The target is a restriction endonuclease from an unclassified Acinetobacter, possibly just one domain of the enzyme.

Target sequence: MNTSLIEVKDQFEVKYAVIGTFNTSQHASNLSQINIKFITVDNENIRPSFDLNFHSLNTGKIYQLI

Starting antibody Fv, with heavy and light chains each numbered sequentially: VH: EVQLVESGGGLVQPGGSLRLSCAASGFTLSDYVMNWVRQAPGKGLEWVGFIRAESAGGTTEYSTSVKGRFTISRDNSKNTLYLQMNSLRAEDTAVYYCARFGTSDDPTFWGQGTLVTVSS VL: DIQMTQSPSSLSASVGDRVTITCRASSSVNYLHWYQQKPGKAPKLLIYDASNLQSGVPSRFSGSGSGTDYTLTISSLQPEDFATYYCQQLSIYSYTFGQGTKLEIK

Modelled complex:
Amino acid sequence: MNTSLIEVKDQFEVKYAVIGTFNTSQHASNLSQINIKFITVDNENIRPSFDLNFHSLNTGKIYQLI
Amino acid sequence: EVQLVESGGGLVQPGGSLRLSCAASGFTLSDYVMNWVRQAPGKGLEWVGFIRAESAGGTTEYSTSVKGRFTISRDNSKNTLYLQMNSLRAEDTAVYYCARFGTSDDPTFWGQGTLVTVSS
Amino acid sequence: DIQMTQSPSSLSASVGDRVTITCRASSSVNYLHWYQQKPGKAPKLLIYDASNLQSGVPSRFSGSGSGTDYTLTISSLQPEDFATYYCQQLSIYSYTFGQGTKLEIK
């Protein structure tokens, strides 16, 4: 429900527009890694890791907020 | 239908080498993280290592128990995963499984396993 | 490596009992799965990402937890539930298992 389109890049510097899902109601004016519950890529919901990146378990790709 | 079939297990002496194969069907193996997991007789599951999807660079990670002795690779033209095991020890005796672990809607798939016995 | 410690290591219980198995990680983990394994068989996924029931798994199985502490619950034990149960953490660097919990009849 609290979703928006956000931009990420993988470890090869390729950029993607992905759907971000947020922990609380979030106005688009101030996105942060702490407020993102997960991103969705190819039907995988990917939660942030302790390094604040998003690590795909299906493929092993690493996504970073831009 | 997804299937994983391991082969290449057998009896080997300590210090020896053995290569296991895992033939995959029903999916493209290089699109996924693929794993080796072992289970010594009467013991629990032990993760051995994985190889990442080709789109993620095809890099590998290993448990500390096998790092430096075991190498995971794949042959995309044969849709086959490999485990090269060198400098084998008695504690490497186990049934070895290949596996693809599910995350969201994807199911987890295991092979039937292949037995490796390291004994003098 | 993240170490996963299950409690108890073994458990005797009767049909109809409520059973709780815990899994504790040495540091916070991103994802945690629960597996059931019967002798001579490959493990079967029960619960993915801590609390999500895998398709085809009976609703008497449930999971909870976050961070370092996770729980698998069987609300009313059935004869086919006597097996060994494993937790597994999944991170970008490793997919380590707990040592297992053997659930025996009586």

All structures and binding outcomes here are computed predictions, and none comes from an experiment.

Round 1 makes the mutation heavy A56W, which is predicted to be very harmful. In the starting design, the first reference, this CDR-H2 alanine rests against target G60 and K61. With tryptophan, the complex has no reliable placement, suggesting too little room for a large ring.

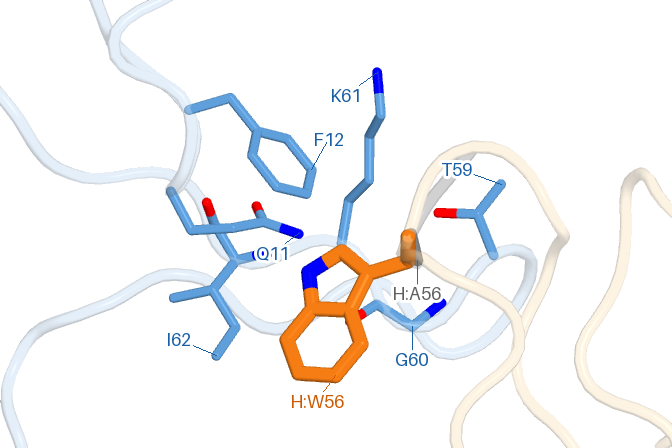
Heavy A56W near target G60 and K61, with the old side chain gray, the new one orange and target residues blue. Here and below, any dashes link polar atoms that lie close in one sampled model; the text counts only contacts that most of the models share.

Round 2 combines heavy A53N/light D49Y and is far inferior by the score. Heavy A53, in CDR-H2, lies against target T59 and shares a backbone hydrogen bond with it, while light D49, in CDR-L2, forms a salt bridge with target R47. The variant's binding mode is uncertain, and either the larger side chain or the lost charge could be responsible.

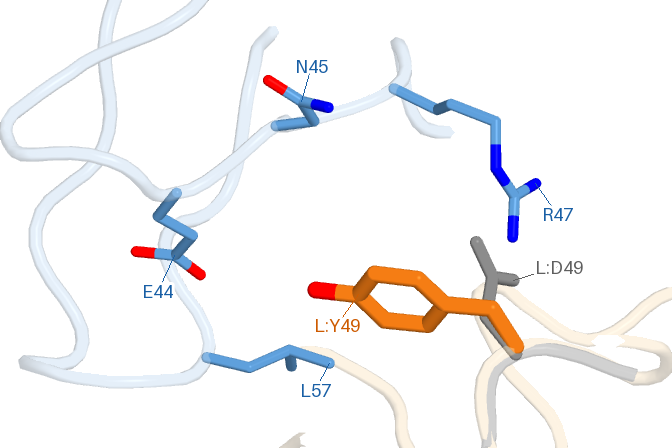
Light D49Y near target N45 and R47, overlaid on the earlier pose.

In round 3, heavy V33D is predicted to do great harm. This CDR-H1 valine touches target T59 and hydrogen-bonds to target N58, backbone to backbone. No dependable pose emerges with aspartate, perhaps because a charge is costly to bury where a nonpolar group sat.

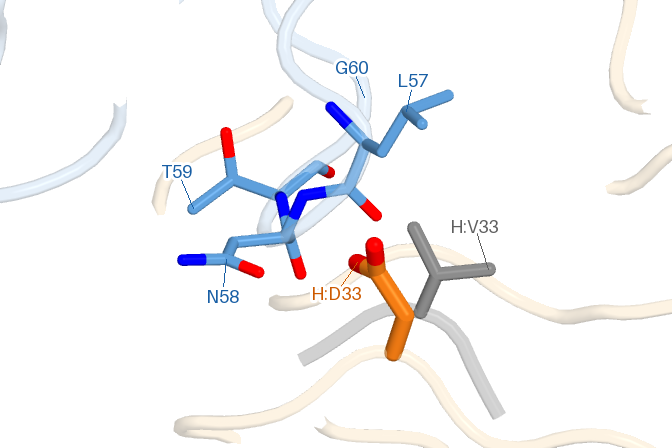
Heavy V33D near target N58 and T59, overlaid on the earlier pose.

Heavy S55A, in round 4, is predicted to be harmless. The CDR-H2 serine only grazes target F12, T59 and K61, and alanine still grazes F12 and K61. The hydroxyl appears dispensable, but without a gain the reference stands.

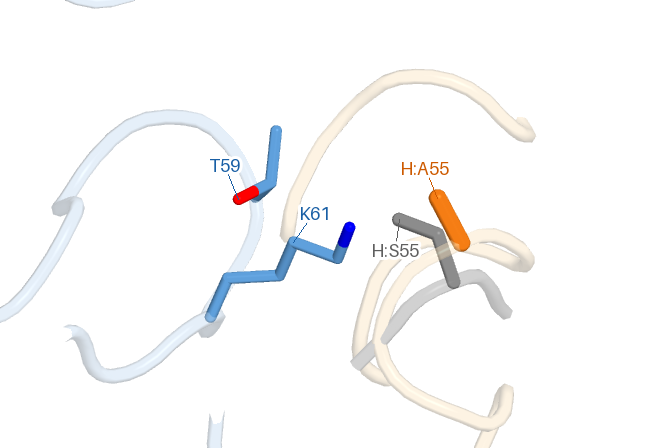
Heavy S55A beside target T59 and K61.

Round 5 tries heavy A53Q/A56Q, which is inferior by the score. Both alanines fit closely against target T59 to K61, and the variant cannot be placed with confidence. Longer side chains may crowd this stretch, though their separate effects are unknown.

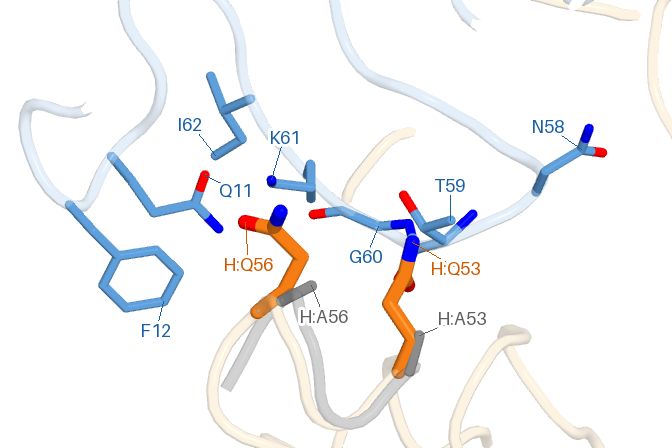
Heavy A53Q/A56Q along target T59, G60 and K61, overlaid on the earlier pose.

For light Y95I in round 6, the prediction is severe harm. The CDR-L3 tyrosine leans on target L57 and hydrogen-bonds to its backbone. Isoleucine leaves the pose unresolved; it is hydrophobic too, but may lack the ring's reach and shape.

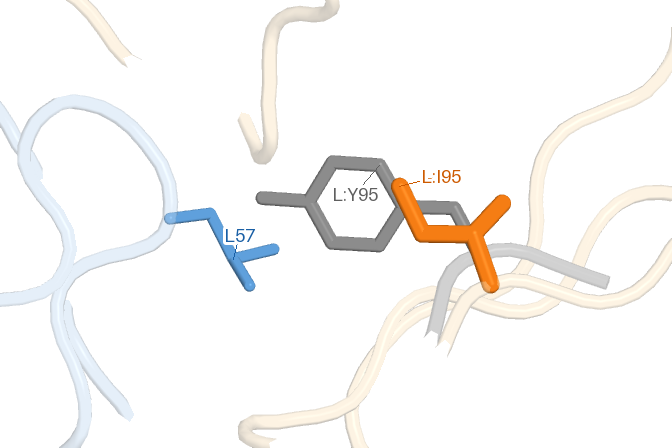
Light Y95I beside target L57, overlaid on the earlier pose.

Round 7 pairs heavy T103F/light Y31P and proves far inferior by the score. Heavy T103, in CDR-H3, touches target L57 and hydrogen-bonds to N58. Light Y31, in CDR-L1, contacts target R47 and L57 and bonds to the R47 backbone. The variant has no trustworthy pose. Phenylalanine could crowd the site and proline could distort its loop, but neither is tested alone.

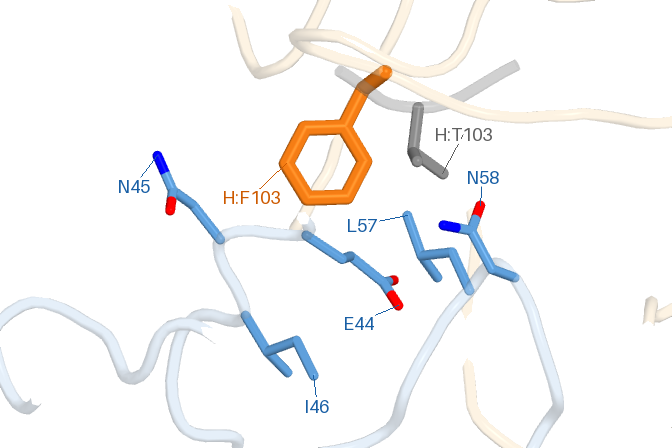
Heavy T103F near target L57 and N58.

Light D49R, in round 8, is predicted to be harmful. The new arginine still touches target R47, but the salt bridge gives way to two neighboring positive charges, which probably repel. Light N30 also loses its hydrogen bond to target S49.

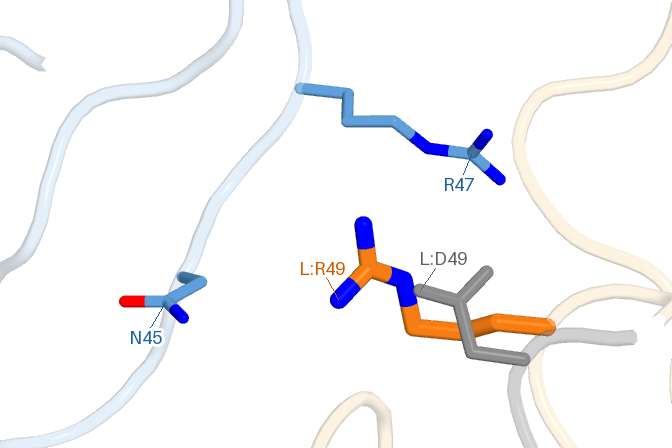
Light D49R beside target N45 and R47.

Round 9 introduces light N30D, which is predicted to be very helpful and becomes the reference. Like asparagine, this CDR-L1 aspartate makes a backbone hydrogen bond with target R47 and another hydrogen bond with S49. It now also touches and hydrogen-bonds to target H55. A carboxylate is a strong acceptor, and the added bond plausibly explains the gain, even though heavy T103 loses its bond to target N58.

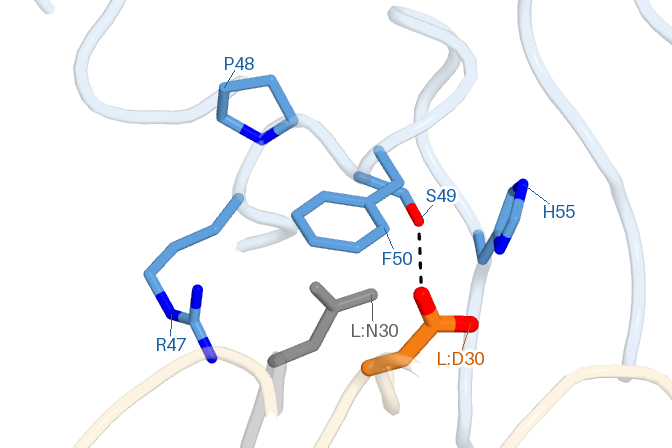
Light N30D among target R47, S49 and H55.

In round 10, heavy T103V/P107R is predicted to be harmless but is not kept. Valine resembles threonine in shape and preserves the contact with target L57. Neither proline nor arginine at heavy 107, in CDR-H3, engages the target steadily. Light D30 packs less closely against target H55, at no evident net cost.

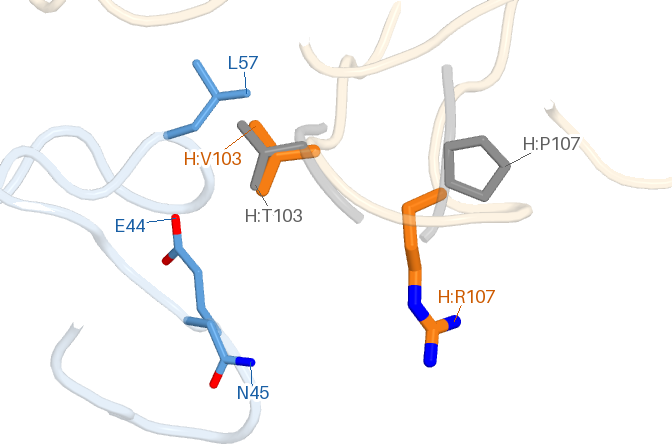
Heavy T103V/P107R with target E44, N45 and L57.

Round 11 tests heavy T103K, and the result is inferior by the score. Lysine trades contact with target L57 for contact and a backbone hydrogen bond with N58, while light D30 again loosens against target H55. A compact side chain against the leucine seems worth more than the new bond.

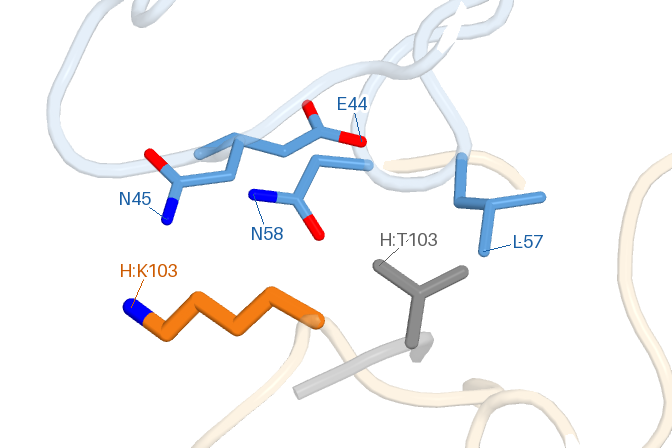
Heavy T103K near target L57 and N58.

Heavy P107R/light Y95F, in round 12, is superior by the score, and both mutations enter the reference. Light Y95 by now rests on target L57 without a hydrogen bond, and phenylalanine only brushes that leucine. Heavy R107 has no lasting target contact, and light D30 loses its packing on target H55. These contacts do not explain the gain. The neutral result with heavy P107R in round 10 hints at the phenylalanine, but does not isolate it.

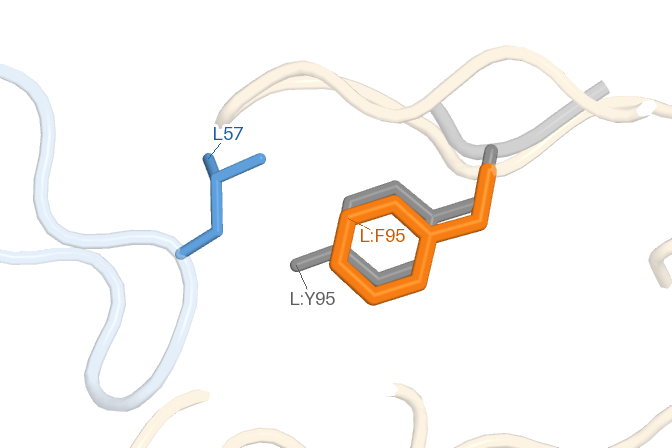
Light Y95F beside target L57.

Round 13 brings heavy A53Y, predicted to be very harmful. Tyrosine touches and hydrogen-bonds to target N58, but alanine's packing and backbone bond with T59 disappear, as does the contact between heavy A56 and target K61. The ring probably pushes CDR-H2 out of place, consistent with the other larger residues tried here.

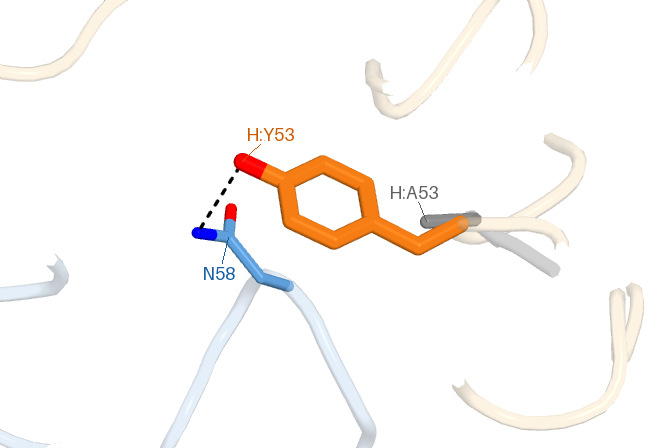
Heavy A53Y beside target N58, with the old binder overlaid on the new pose.

In round 14, light D49G/F95W is inferior by the score. Glycine gives up the salt bridge and scarcely reaches target R47, while tryptophan sits more fully against target L57. Heavy T103 gains contact with target E44 and light Y31 bonds to the target R47 backbone, but light D30 loses its backbone bond with R47. The missing salt bridge is a plausible cause, although tryptophan may contribute.

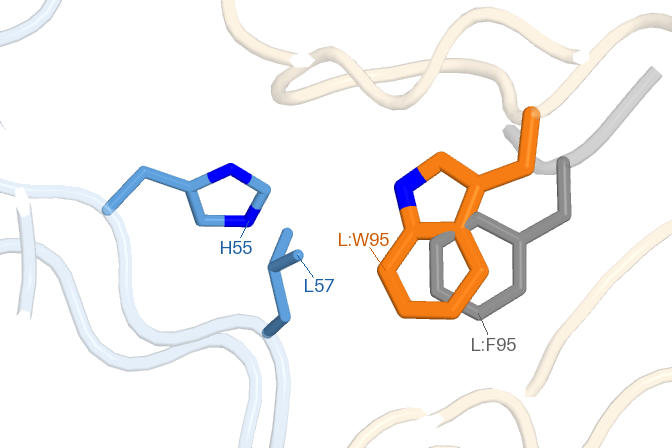
Light F95W near target H55 and L57.

Round 15 makes heavy Y32I, which is predicted to be harmless and leaves the reference unchanged. Both side chains lie against target N58, so this CDR-H1 contact apparently needs no aromatic ring.

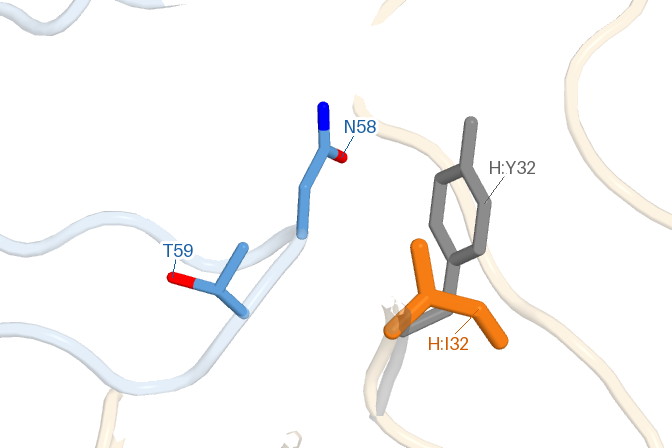
Heavy Y32I near target N58 and T59.

With light S28L/Y31H in round 16, the score is essentially level, and the pair is not adopted. Leucine touches target F50 from CDR-L1, as serine did. Histidine keeps tyrosine's contact with target L57 and replaces packing on R47 with a hydrogen bond, apparently an even exchange.

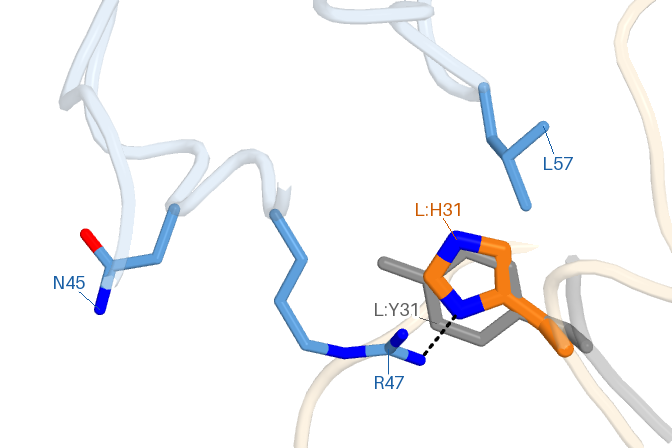
Light Y31H near target R47 and L57.

The best design overall is the round 12 reference, which carries heavy P107R/light N30D/light Y95F. It is far superior to the start by the score, and its interface is predicted with confidence.

Final sequence: VH: EVQLVESGGGLVQPGGSLRLSCAASGFTLSDYVMNWVRQAPGKGLEWVGFIRAESAGGTTEYSTSVKGRFTISRDNSKNTLYLQMNSLRAEDTAVYYCARFGTSDDRTFWGQGTLVTVSS VL: DIQMTQSPSSLSASVGDRVTITCRASSSVDYLHWYQQKPGKAPKLLIYDASNLQSGVPSRFSGSGSGTDYTLTISSLQPEDFATYYCQQLSIYSFTFGQGTKLEIK

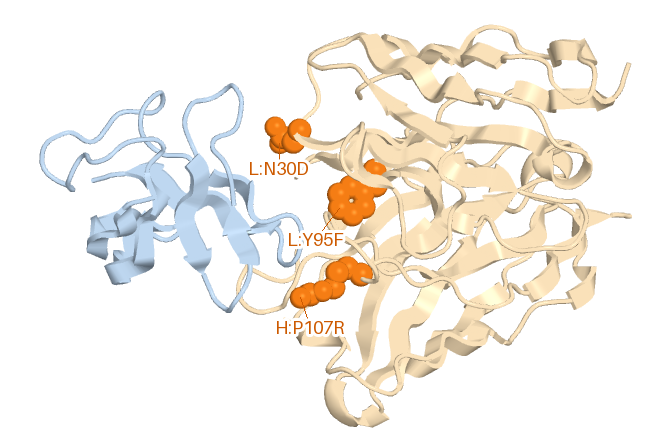
The final complex, with the target pale blue, the binder pale orange and side chains that differ from the start as orange spheres.

The predictions favor a binder that follows target N58 to K61 closely. Heavy V33 and A53 supply backbone hydrogen bonds, with nonpolar valine preferred to aspartate at 33, and small side chains preferred at 53 and 56. Heavy R52 against target G60 and light I92 against target H55, L57, G60 and I62 also support the modelled interface, though neither was varied.

Around target R47, S49 and H55, the predictions favor two aspartates: light D49 for the salt bridge and light D30 for hydrogen bonds. Target L57 is best served by compact threonine or valine at heavy 103 and by rings, with tyrosine or histidine at light 31 and phenylalanine or tyrosine at light 95. Heavy 32, heavy 55 and light 28 appear more tolerant. The changes to avoid are bulk at heavy 53 or 56, charge at heavy 33, lysine at heavy 103, isoleucine at light 95, and a positive charge facing target R47.